Mutating an antibody Fv against a PUA domain-containing protein

How can one binder suit a surface where hydrophobic side chains, charges and exposed backbone lie side by side? This site on a PUA domain-containing protein from Thermoplasmata poses that problem across strands, loops and a helix. Covering a hydrophobic group releases water, but covering a polar one is costly unless it gains a partner.

Target sequence: MFKKLKEDDLICRFVIDGNDNKIGESIALDGDILIVKSKNKFLGIPLKHVEDVGKALKVKGLINYDKAEEMGKEWYRRNGGLQVGDSG

Starting design: VH: QVQLVQSGAEVKKPGASVKVSCKASGYTFTDYFMNWVRQAPRQGLEWMGMINPYAGQTRYAQKFKDRVTMTRDTSTSTVYMELSSLRSEDTAVYYCARGTSIHQPREGLDYWGQGTLVTVSS VL: DIVMTQTPLSLSVTPGQPASISCRSSESLEDPDGETYLYWYLHKPGQPPQLLIYLVSNRASGVPDRFSGSGSGTDFTLKISRVEAEDVGVYYCMQQFDHPLTFGGGTKVEIK

Backbone model:
Amino acid sequence: MFKKLKEDDLICRFVIDGNDNKIGESIALDGDILIVKSKNKFLGIPLKHVEDVGKALKVKGLINYDKAEEMGKEWYRRNGGLQVGDSG
Amino acid sequence: QVQLVQSGAEVKKPGASVKVSCKASGYTFTDYFMNWVRQAPRQGLEWMGMINPYAGQTRYAQKFKDRVTMTRDTSTSTVYMELSSLRSEDTAVYYCARGTSIHQPREGLDYWGQGTLVTVSS
Amino acid sequence: DIVMTQTPLSLSVTPGQPASISCRSSESLEDPDGETYLYWYLHKPGQPPQLLIYLVSNRASGVPDRFSGSGSGTDFTLKISRVEAEDVGVYYCMQQFDHPLTFGGGTKVEIK
Repeated sequence: MFKKLKEDDLICRFVIDGNDNKIGESIALDGDILIVKSKNKFLGIPLKHVEDVGKALKVKGLINYDKAEEMGKEWYRRNGGLQVGDSG
Repeated sequence: QVQLVQSGAEVKKPGASVKVSCKASGYTFTDYFMNWVRQAPRQGLEWMGMINPYAGQTRYAQKFKDRVTMTRDTSTSTVYMELSSLRSEDTAVYYCARGTSIHQPREGLDYWGQGTLVTVSS
Repeated sequence: DIVMTQTPLSLSVTPGQPASISCRSSESLEDPDGETYLYWYLHKPGQPPQLLIYLVSNRASGVPDRFSGSGSGTDFTLKISRVEAEDVGVYYCMQQFDHPLTFGGGTKVEIK
């Protein structure tokens, strides 16, 4: 049923929802969480909900956007926002 | 200003490995993917792969997947590309090229290093 | 892999005259939102490639307005309204719709 995901093929991919609408683009992995840049937000999406459909990564099921945004913000704060030398 | 400075030219024998470095300056190193592109004599440009220098995650062109390794050192803002099991057809100029920002993906390869000539000959 | 085909292979242009370069992709470069991932580069002798146009028609920083890009779907064009001596080199289209990134075969532009 689900296509086996190759870890090294998961970044810089288009990410779509169940209706084939573009969610964003994958930019990183944080363990088993796919980090997706969606307009002005980072979203975290568990890989267990992700299927590779060839031209894109498809998120299966309904997306809890509040949770996804929370995980994305947490990722950015841990890794991007605190490590940038923006005054320290 | 944005600058990508690569290591110098290399001469190698078939079967050897080469490791090319690319030192970045003038921007936040971890905010941009780094790409590697090569050009063999009298040929066009060929994308080899990329690395997210923040997380160290990579994506390789299938042609090179078994022979290429890309790494980075965030403390020196340097990306490395290592190509193993060299053949004569790997003779090329190898470029690092700054690519997609994690904030604005898919904006192309906007700044390039000066290139590193790798010659593979018996 | 997406194949990018450029025509012509070379151009010899009188200074001040226009030039036009065509690029065709083997499949659409358009995402679900209608954005199109087509780029143009200039590779001058002795220099690394330089980004000229991103996302079909947007000029990169510092690129003169005599360069313009257009097109949609699978057919794209780079135009130089008046060719200058500094424009000599090889022009490449590139797609960033799917990986691997792929380039056209190049169009050499020279002054006659």

All structures and effects on binding described here come from computation, with no experimental measurement. Binder residues are marked heavy or light, and all others belong to the target. Numbering runs sequentially along each chain and follows no antibody scheme. Each variant is made from the running best, initially the starting design, and compared with it.

Problem: Heavy Phe33 rests against target Cys12 and Ile27, and light Glu27 forms a salt bridge with target Lys55. Is heavy F33M/light E27W favourable or unfavourable for binding?

Solution: Unfavourable, by prediction, so it is set aside. Heavy Met33 keeps both contacts and reaches Ile11, but light Trp27 only grazes Lys55. Losing the charge pair, the phenyl ring or both may explain the drop.

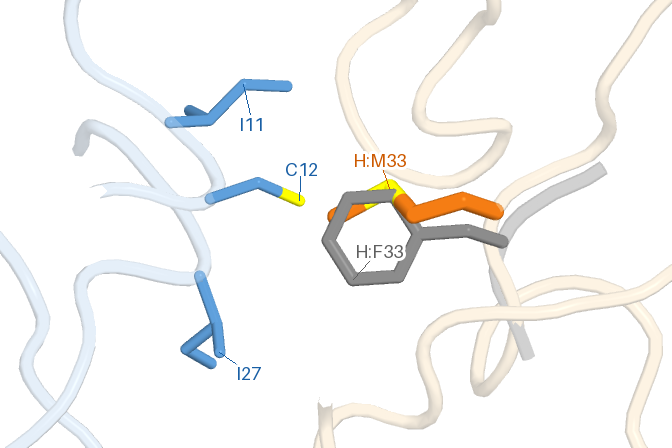
Heavy F33M beside target Ile11, Cys12 and Ile27, with the old side chain gray, the new one orange and target residues blue. Each close-up shows one of several predicted models, with close polar atoms joined by dashes; the description keeps to bonds found in a majority of the models.

Problem: Heavy Phe33 covers target Cys12 and Ile27, while light Asp33 lies against target Lys22. Can heavy F33R/light D33Q be regarded as beneficial for engaging the target?

Solution: No, it is predicted to be severely detrimental and is dropped. No reliable pose emerges, so the new contacts are unknown. Forcing a charge onto a hydrophobic patch and removing an acid beside a lysine are both plausible costs.

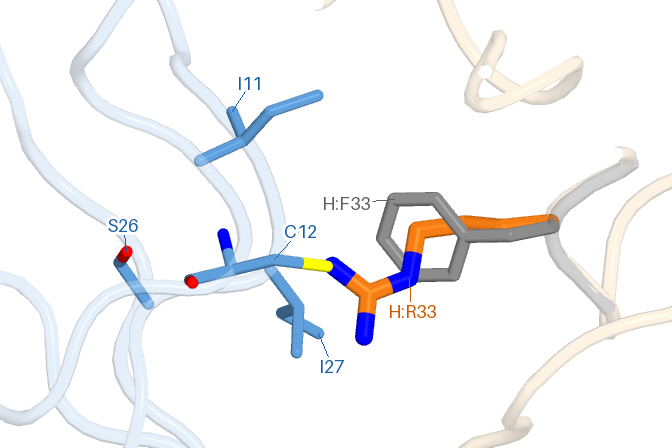
Heavy F33R, laid onto the earlier design's pose, near target Cys12 and Ile27.

Problem: Heavy Asp31 has no lasting target contact, while heavy Tyr54 leans on Trp75 and Asn79 in the target helix and hydrogen bonds to Asn79. Can I order heavy D31S/Y54Q without worrying about losing binding?

Solution: Yes, predicted binding holds steady, though the pair is not kept. Heavy Ser31 brushes Gly81, and heavy Gln54 keeps the Asn79 contacts but leaves Trp75. New packing of heavy Arg59 against Ile11 may offset that loss.

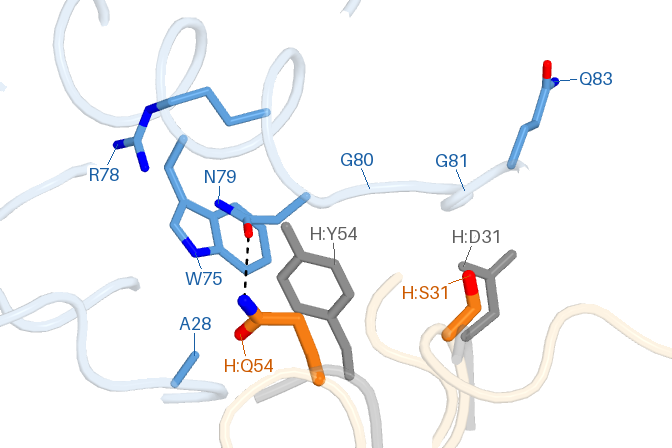
Heavy D31S/Y54Q near target Trp75, Asn79 and Gly81.

Problem: Light Tyr37 touches target Phe14 and hydrogen bonds to Lys22, and light His99 sits against Cys12. Which label fits light Y37M/H99L: beneficial, detrimental or neutral?

Solution: Detrimental, with a large predicted loss, so both original residues stay. The complex cannot be placed with confidence. Flat rings with polar groups may suit this mixed surface better than methionine and leucine, but neither mutation is tested alone.

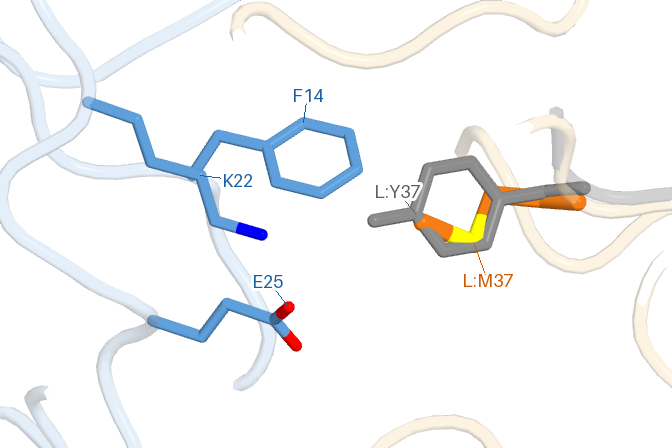
Light Y37M with target Phe14, Lys22 and Glu25.

Problem: Heavy Arg106, in CDR-H3, lies against target Phe14, forms a salt bridge with Glu25 and hydrogen bonds to the Cys12 backbone. Light Phe97 also touches Phe14. How would you characterise the effect of heavy R106Q/light F97Y?

Solution: Unfavourable: modelled binding suffers greatly, and the variant is discarded. Without a dependable pose, the cause is uncertain. Glutamine may cover Phe14 poorly, or the added hydroxyl may disturb the packing beside it.

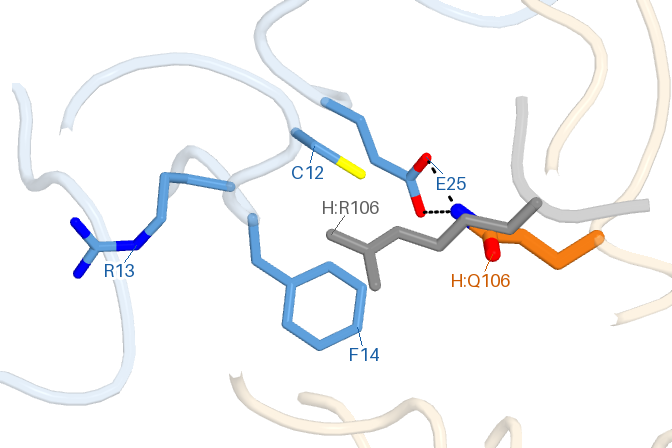
Heavy R106Q with target Cys12, Phe14 and Glu25.

Problem: Heavy Met50, in CDR-H2, contacts target Cys12, while heavy Gln104, in CDR-H3, has no regular partner on the target. In your view, does heavy M50V/Q104G make the binder stick better?

Solution: Yes, predicted binding improves greatly, and this becomes the running best. Heavy Val50 hardly reaches Cys12, but the backbones of heavy Gly104 and heavy Ser101 now hydrogen bond to Lys37, which leaves heavy Pro105. Glycine's flexibility may let the loop turn its backbone toward the lysine, although the gain belongs to the pair.

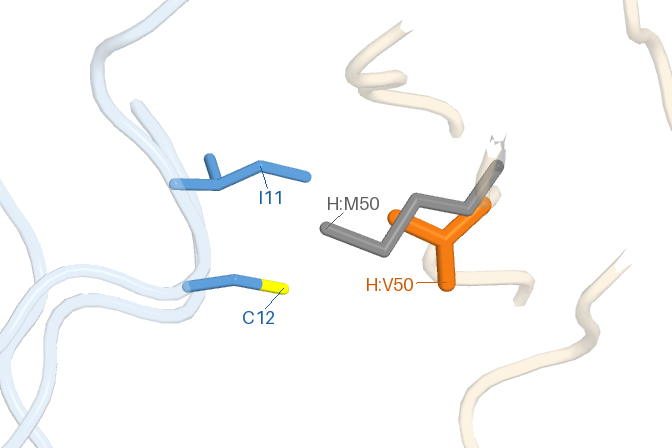
Heavy M50V beside target Ile11 and Cys12.

Problem: Heavy Phe33, in CDR-H1, still spans the target's strand residues Cys12 and Ile27. Is heavy F33L alone favourable or unfavourable?

Solution: Unfavourable in the prediction, so phenylalanine stays. Heavy Leu33 loses Ile27 and only skims Cys12. Hydrophobicity alone seems insufficient here, and the ring's broad, flat shape probably matters.

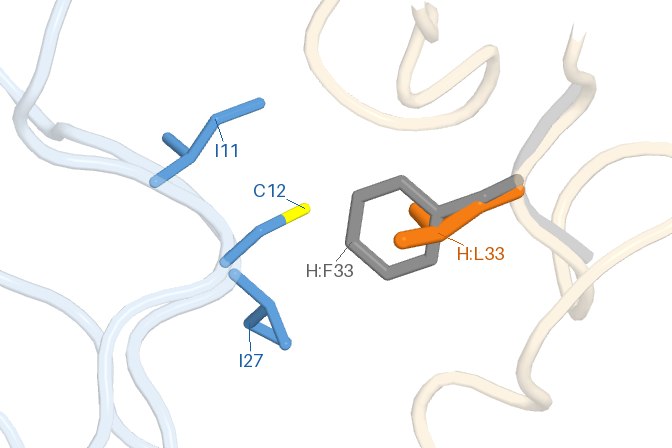
Heavy F33L with target Ile11, Cys12 and Ile27.

Problem: In the running best, heavy Tyr54 lies against target Trp75, Tyr76 and Asn79 and hydrogen bonds to the backbones of Tyr76 and Gly80. Can heavy Y54F be regarded as beneficial?

Solution: Yes, it is computed to be beneficial and is carried forward. Heavy Phe54 gives up the hydrogen bonds, keeps the helix contacts and adds Gly81. The hydroxyl's bonds may not have repaid the cost of taking it out of water.

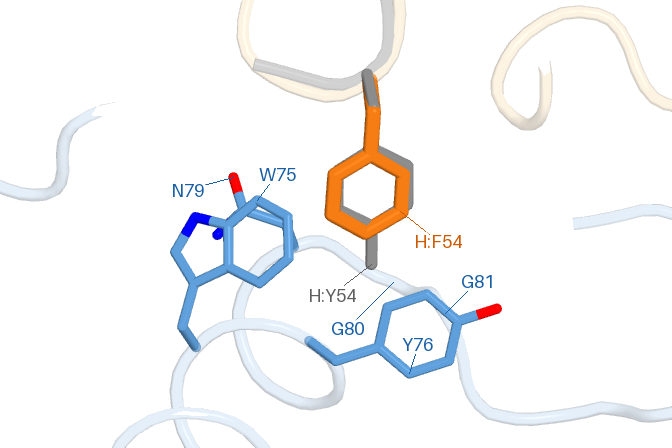
Heavy Y54F among target Trp75, Tyr76, Asn79, Gly80 and Gly81.

Problem: Heavy Gln57, in CDR-H2, touches target Ile11, Ala28 and Leu29 and hydrogen bonds to the Leu29 backbone. Can I order heavy Q57V without fear of weaker binding?

Solution: Yes, binding is expected to hold, and the running best is unchanged. Heavy Val57 keeps Ile11 and Ala28 but loses Leu29, while heavy Arg59 gains contact with Asp9. The hydrogen bond appears either modest in value or compensated.

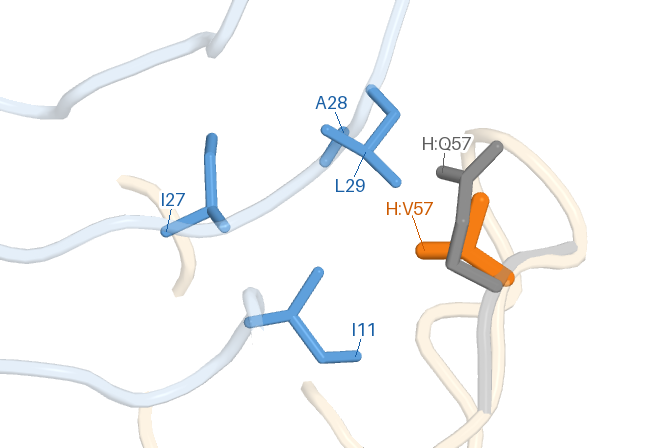
Heavy Q57V near target Ile11, Ala28 and Leu29.

Problem: Heavy Phe54 covers target Trp75, Tyr76, Asn79 and Gly81, and heavy Arg106 engages Cys12, Phe14 and Glu25. Is heavy F54V/R106Q best labelled beneficial, detrimental or neutral?

Solution: Detrimental, by a wide predicted margin, and it is not kept. Heavy Val54 reaches only Trp75 and Asn79, and heavy Gln106 makes just a hydrogen bond to Glu25. Thinner packing on both the helix and the strands is the likely cause.

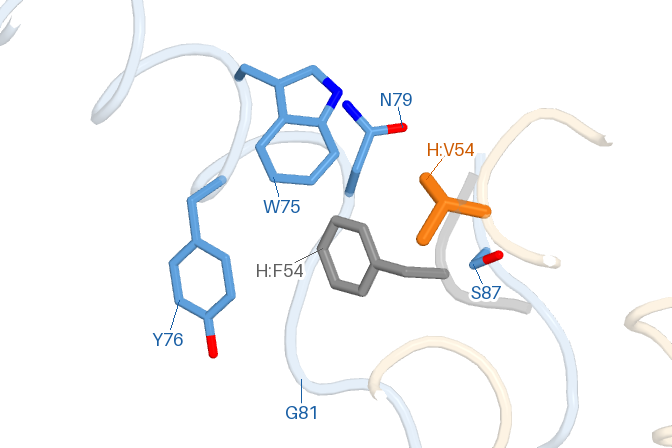
Heavy F54V with target Trp75, Tyr76, Asn79 and Gly81.

Problem: Heavy Val50 scarcely meets target Cys12, while heavy Arg106 bonds to that residue's backbone, covers Phe14 and pairs with Glu25. What is the effect of heavy V50L/R106Y on binding?

Solution: Unfavourable: computed binding suffers, so the running best stands. Heavy Leu50 restores packing against Cys12, and heavy Tyr106 hydrogen bonds to Glu25 and lies against it and Lys37. These gains apparently fail to make up for losing Phe14, the backbone bond and the salt bridge together.

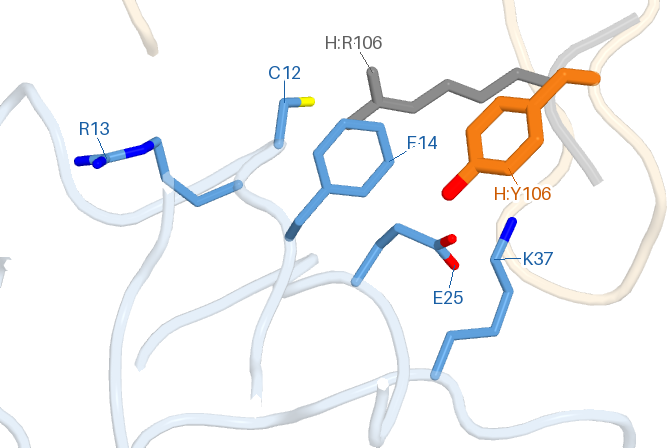
Heavy R106Y with target Cys12, Phe14, Glu25 and Lys37.

Problem: Heavy Val50 grazes target Cys12, and heavy Asn52 hydrogen bonds to the backbone of target Ile27. I would value your view: does heavy V50M/N52S make the binder stick better?

Solution: No, predicted binding stays roughly where it was, and neither mutation is adopted. Heavy Met50 settles against Cys12, while heavy Ser52 makes no stable contact. The two changes may cancel, or each may matter little.

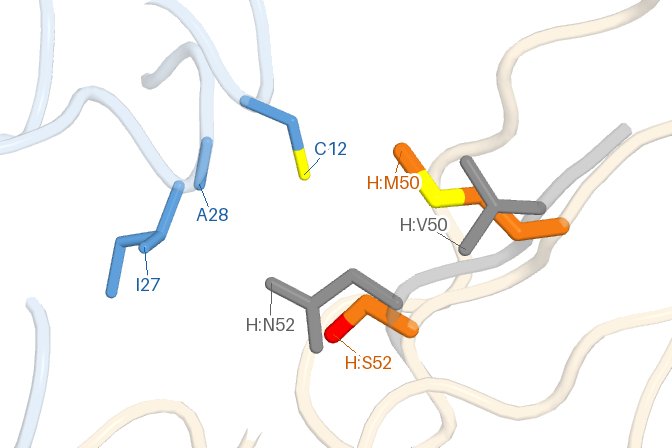
Heavy V50M/N52S beside target Cys12, Ile27 and Ala28.

Problem: Heavy Ile102 sits on target Ile27 and Phe42, and heavy Arg106 holds Cys12, Phe14 and Glu25. Is heavy I102K/R106M favourable or unfavourable?

Solution: Neither; it looks neutral in the prediction and is not retained. Heavy Met106 lies along Cys12, Arg13 and Phe14. The backbone of heavy Lys102 takes over bonding to Lys37 from heavy Ser101 and heavy Gly104, and heavy Pro105 meets Cys12 and Glu25. This rearranged packing may compensate for the missing salt bridge and isoleucine contacts.

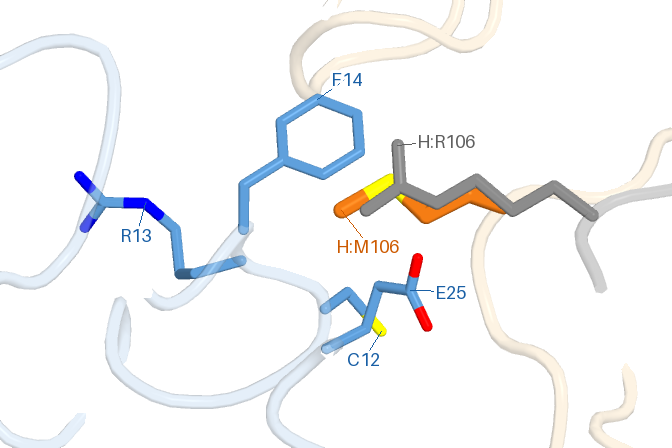
Heavy R106M with target Cys12, Arg13, Phe14 and Glu25.

Problem: In CDR-H2, heavy Pro53 makes no consistent target contact, and heavy Ala55 only brushes Ala28 and Trp75. Can heavy P53A/A55V be regarded as beneficial for engagement?

Solution: Yes, it is predicted to be beneficial and becomes the running best. Heavy Val55 presses against Trp75 and Asn79, heavy Ala53 gains no contact, and heavy Gln57 leaves Ile11. Valine probably fills space beside the helix, though removing proline could also help the loop settle.

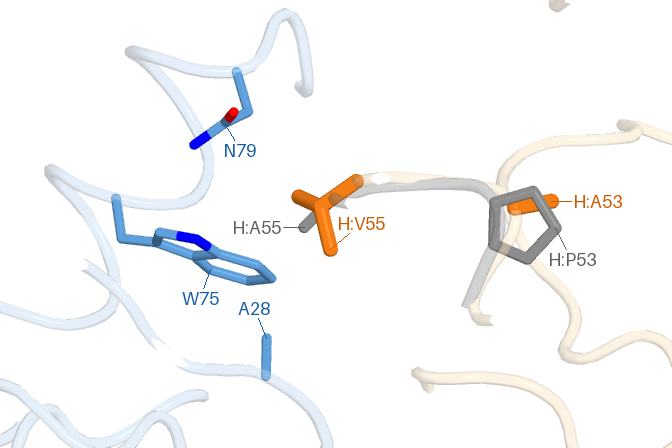
Heavy P53A/A55V near target Ala28, Trp75 and Asn79.

Problem: Heavy Thr28 has no steady partner on the target, while heavy Arg106 lies against Phe14 and forms its salt bridge with Glu25. Can I order heavy T28R/R106L without worrying about binding?

Solution: Yes, modelled binding holds steady, but the pair is not taken forward. Heavy Arg28 just skims Gly80 and Gly81, and heavy Leu106 touches only Phe14. This again suggests that the salt bridge can be spared when Phe14 stays covered, although the partner mutation may contribute.

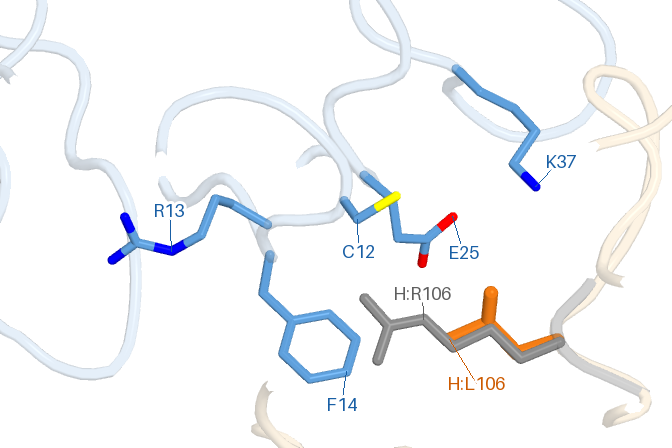
Heavy R106L with target Phe14, Glu25 and Lys37.

The best design overall carries heavy M50V/P53A/Y54F/A55V/Q104G with an unchanged light chain. It is predicted to bind far better than the start, through a confidently modelled interface.

Final design: VH: QVQLVQSGAEVKKPGASVKVSCKASGYTFTDYFMNWVRQAPRQGLEWMGVINAFVGQTRYAQKFKDRVTMTRDTSTSTVYMELSSLRSEDTAVYYCARGTSIHGPREGLDYWGQGTLVTVSS VL: DIVMTQTPLSLSVTPGQPASISCRSSESLEDPDGETYLYWYLHKPGQPPQLLIYLVSNRASGVPDRFSGSGSGTDFTLKISRVEAEDVGVYYCMQQFDHPLTFGGGTKVEIK

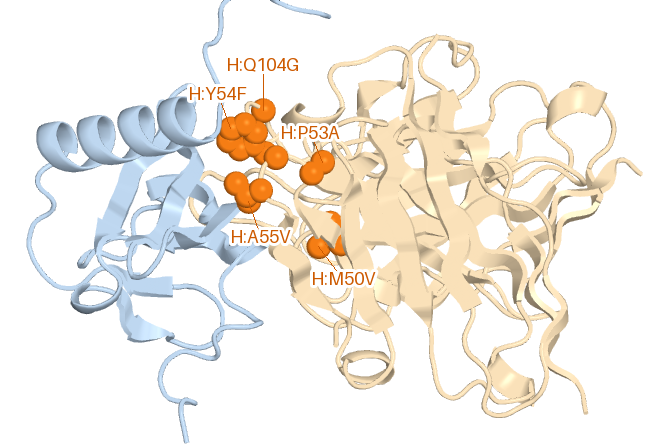
The final complex, with the target pale blue, the binder pale orange and side chains that differ from the start as orange spheres.

What does this target want from a binder? On the strands, the predictions favour phenylalanine at heavy 33 over target Cys12 and Ile27. At the helix around Trp75 and Asn79, they favour nonpolar packing: phenylalanine at heavy 54, and valine at heavy 55 in company with heavy Ala53. At Lys37 they favour backbone hydrogen bonds from CDR-H3, which appear when heavy Gly104 arrives with heavy Val50. Heavy 106 seems to need a side chain that covers Phe14, as arginine, methionine and leucine do.

The predictions argue against leucine at heavy 33. Less certainly, because each comes with a second mutation, they disfavour methionine or arginine there, glutamine or tyrosine at heavy 106, and valine at heavy 54. With the same caution, they favour keeping the rings of light Tyr37, light Phe97 and light His99 around Phe14 and Cys12, and the light chain's acidic residues beside Lys22 and Lys55.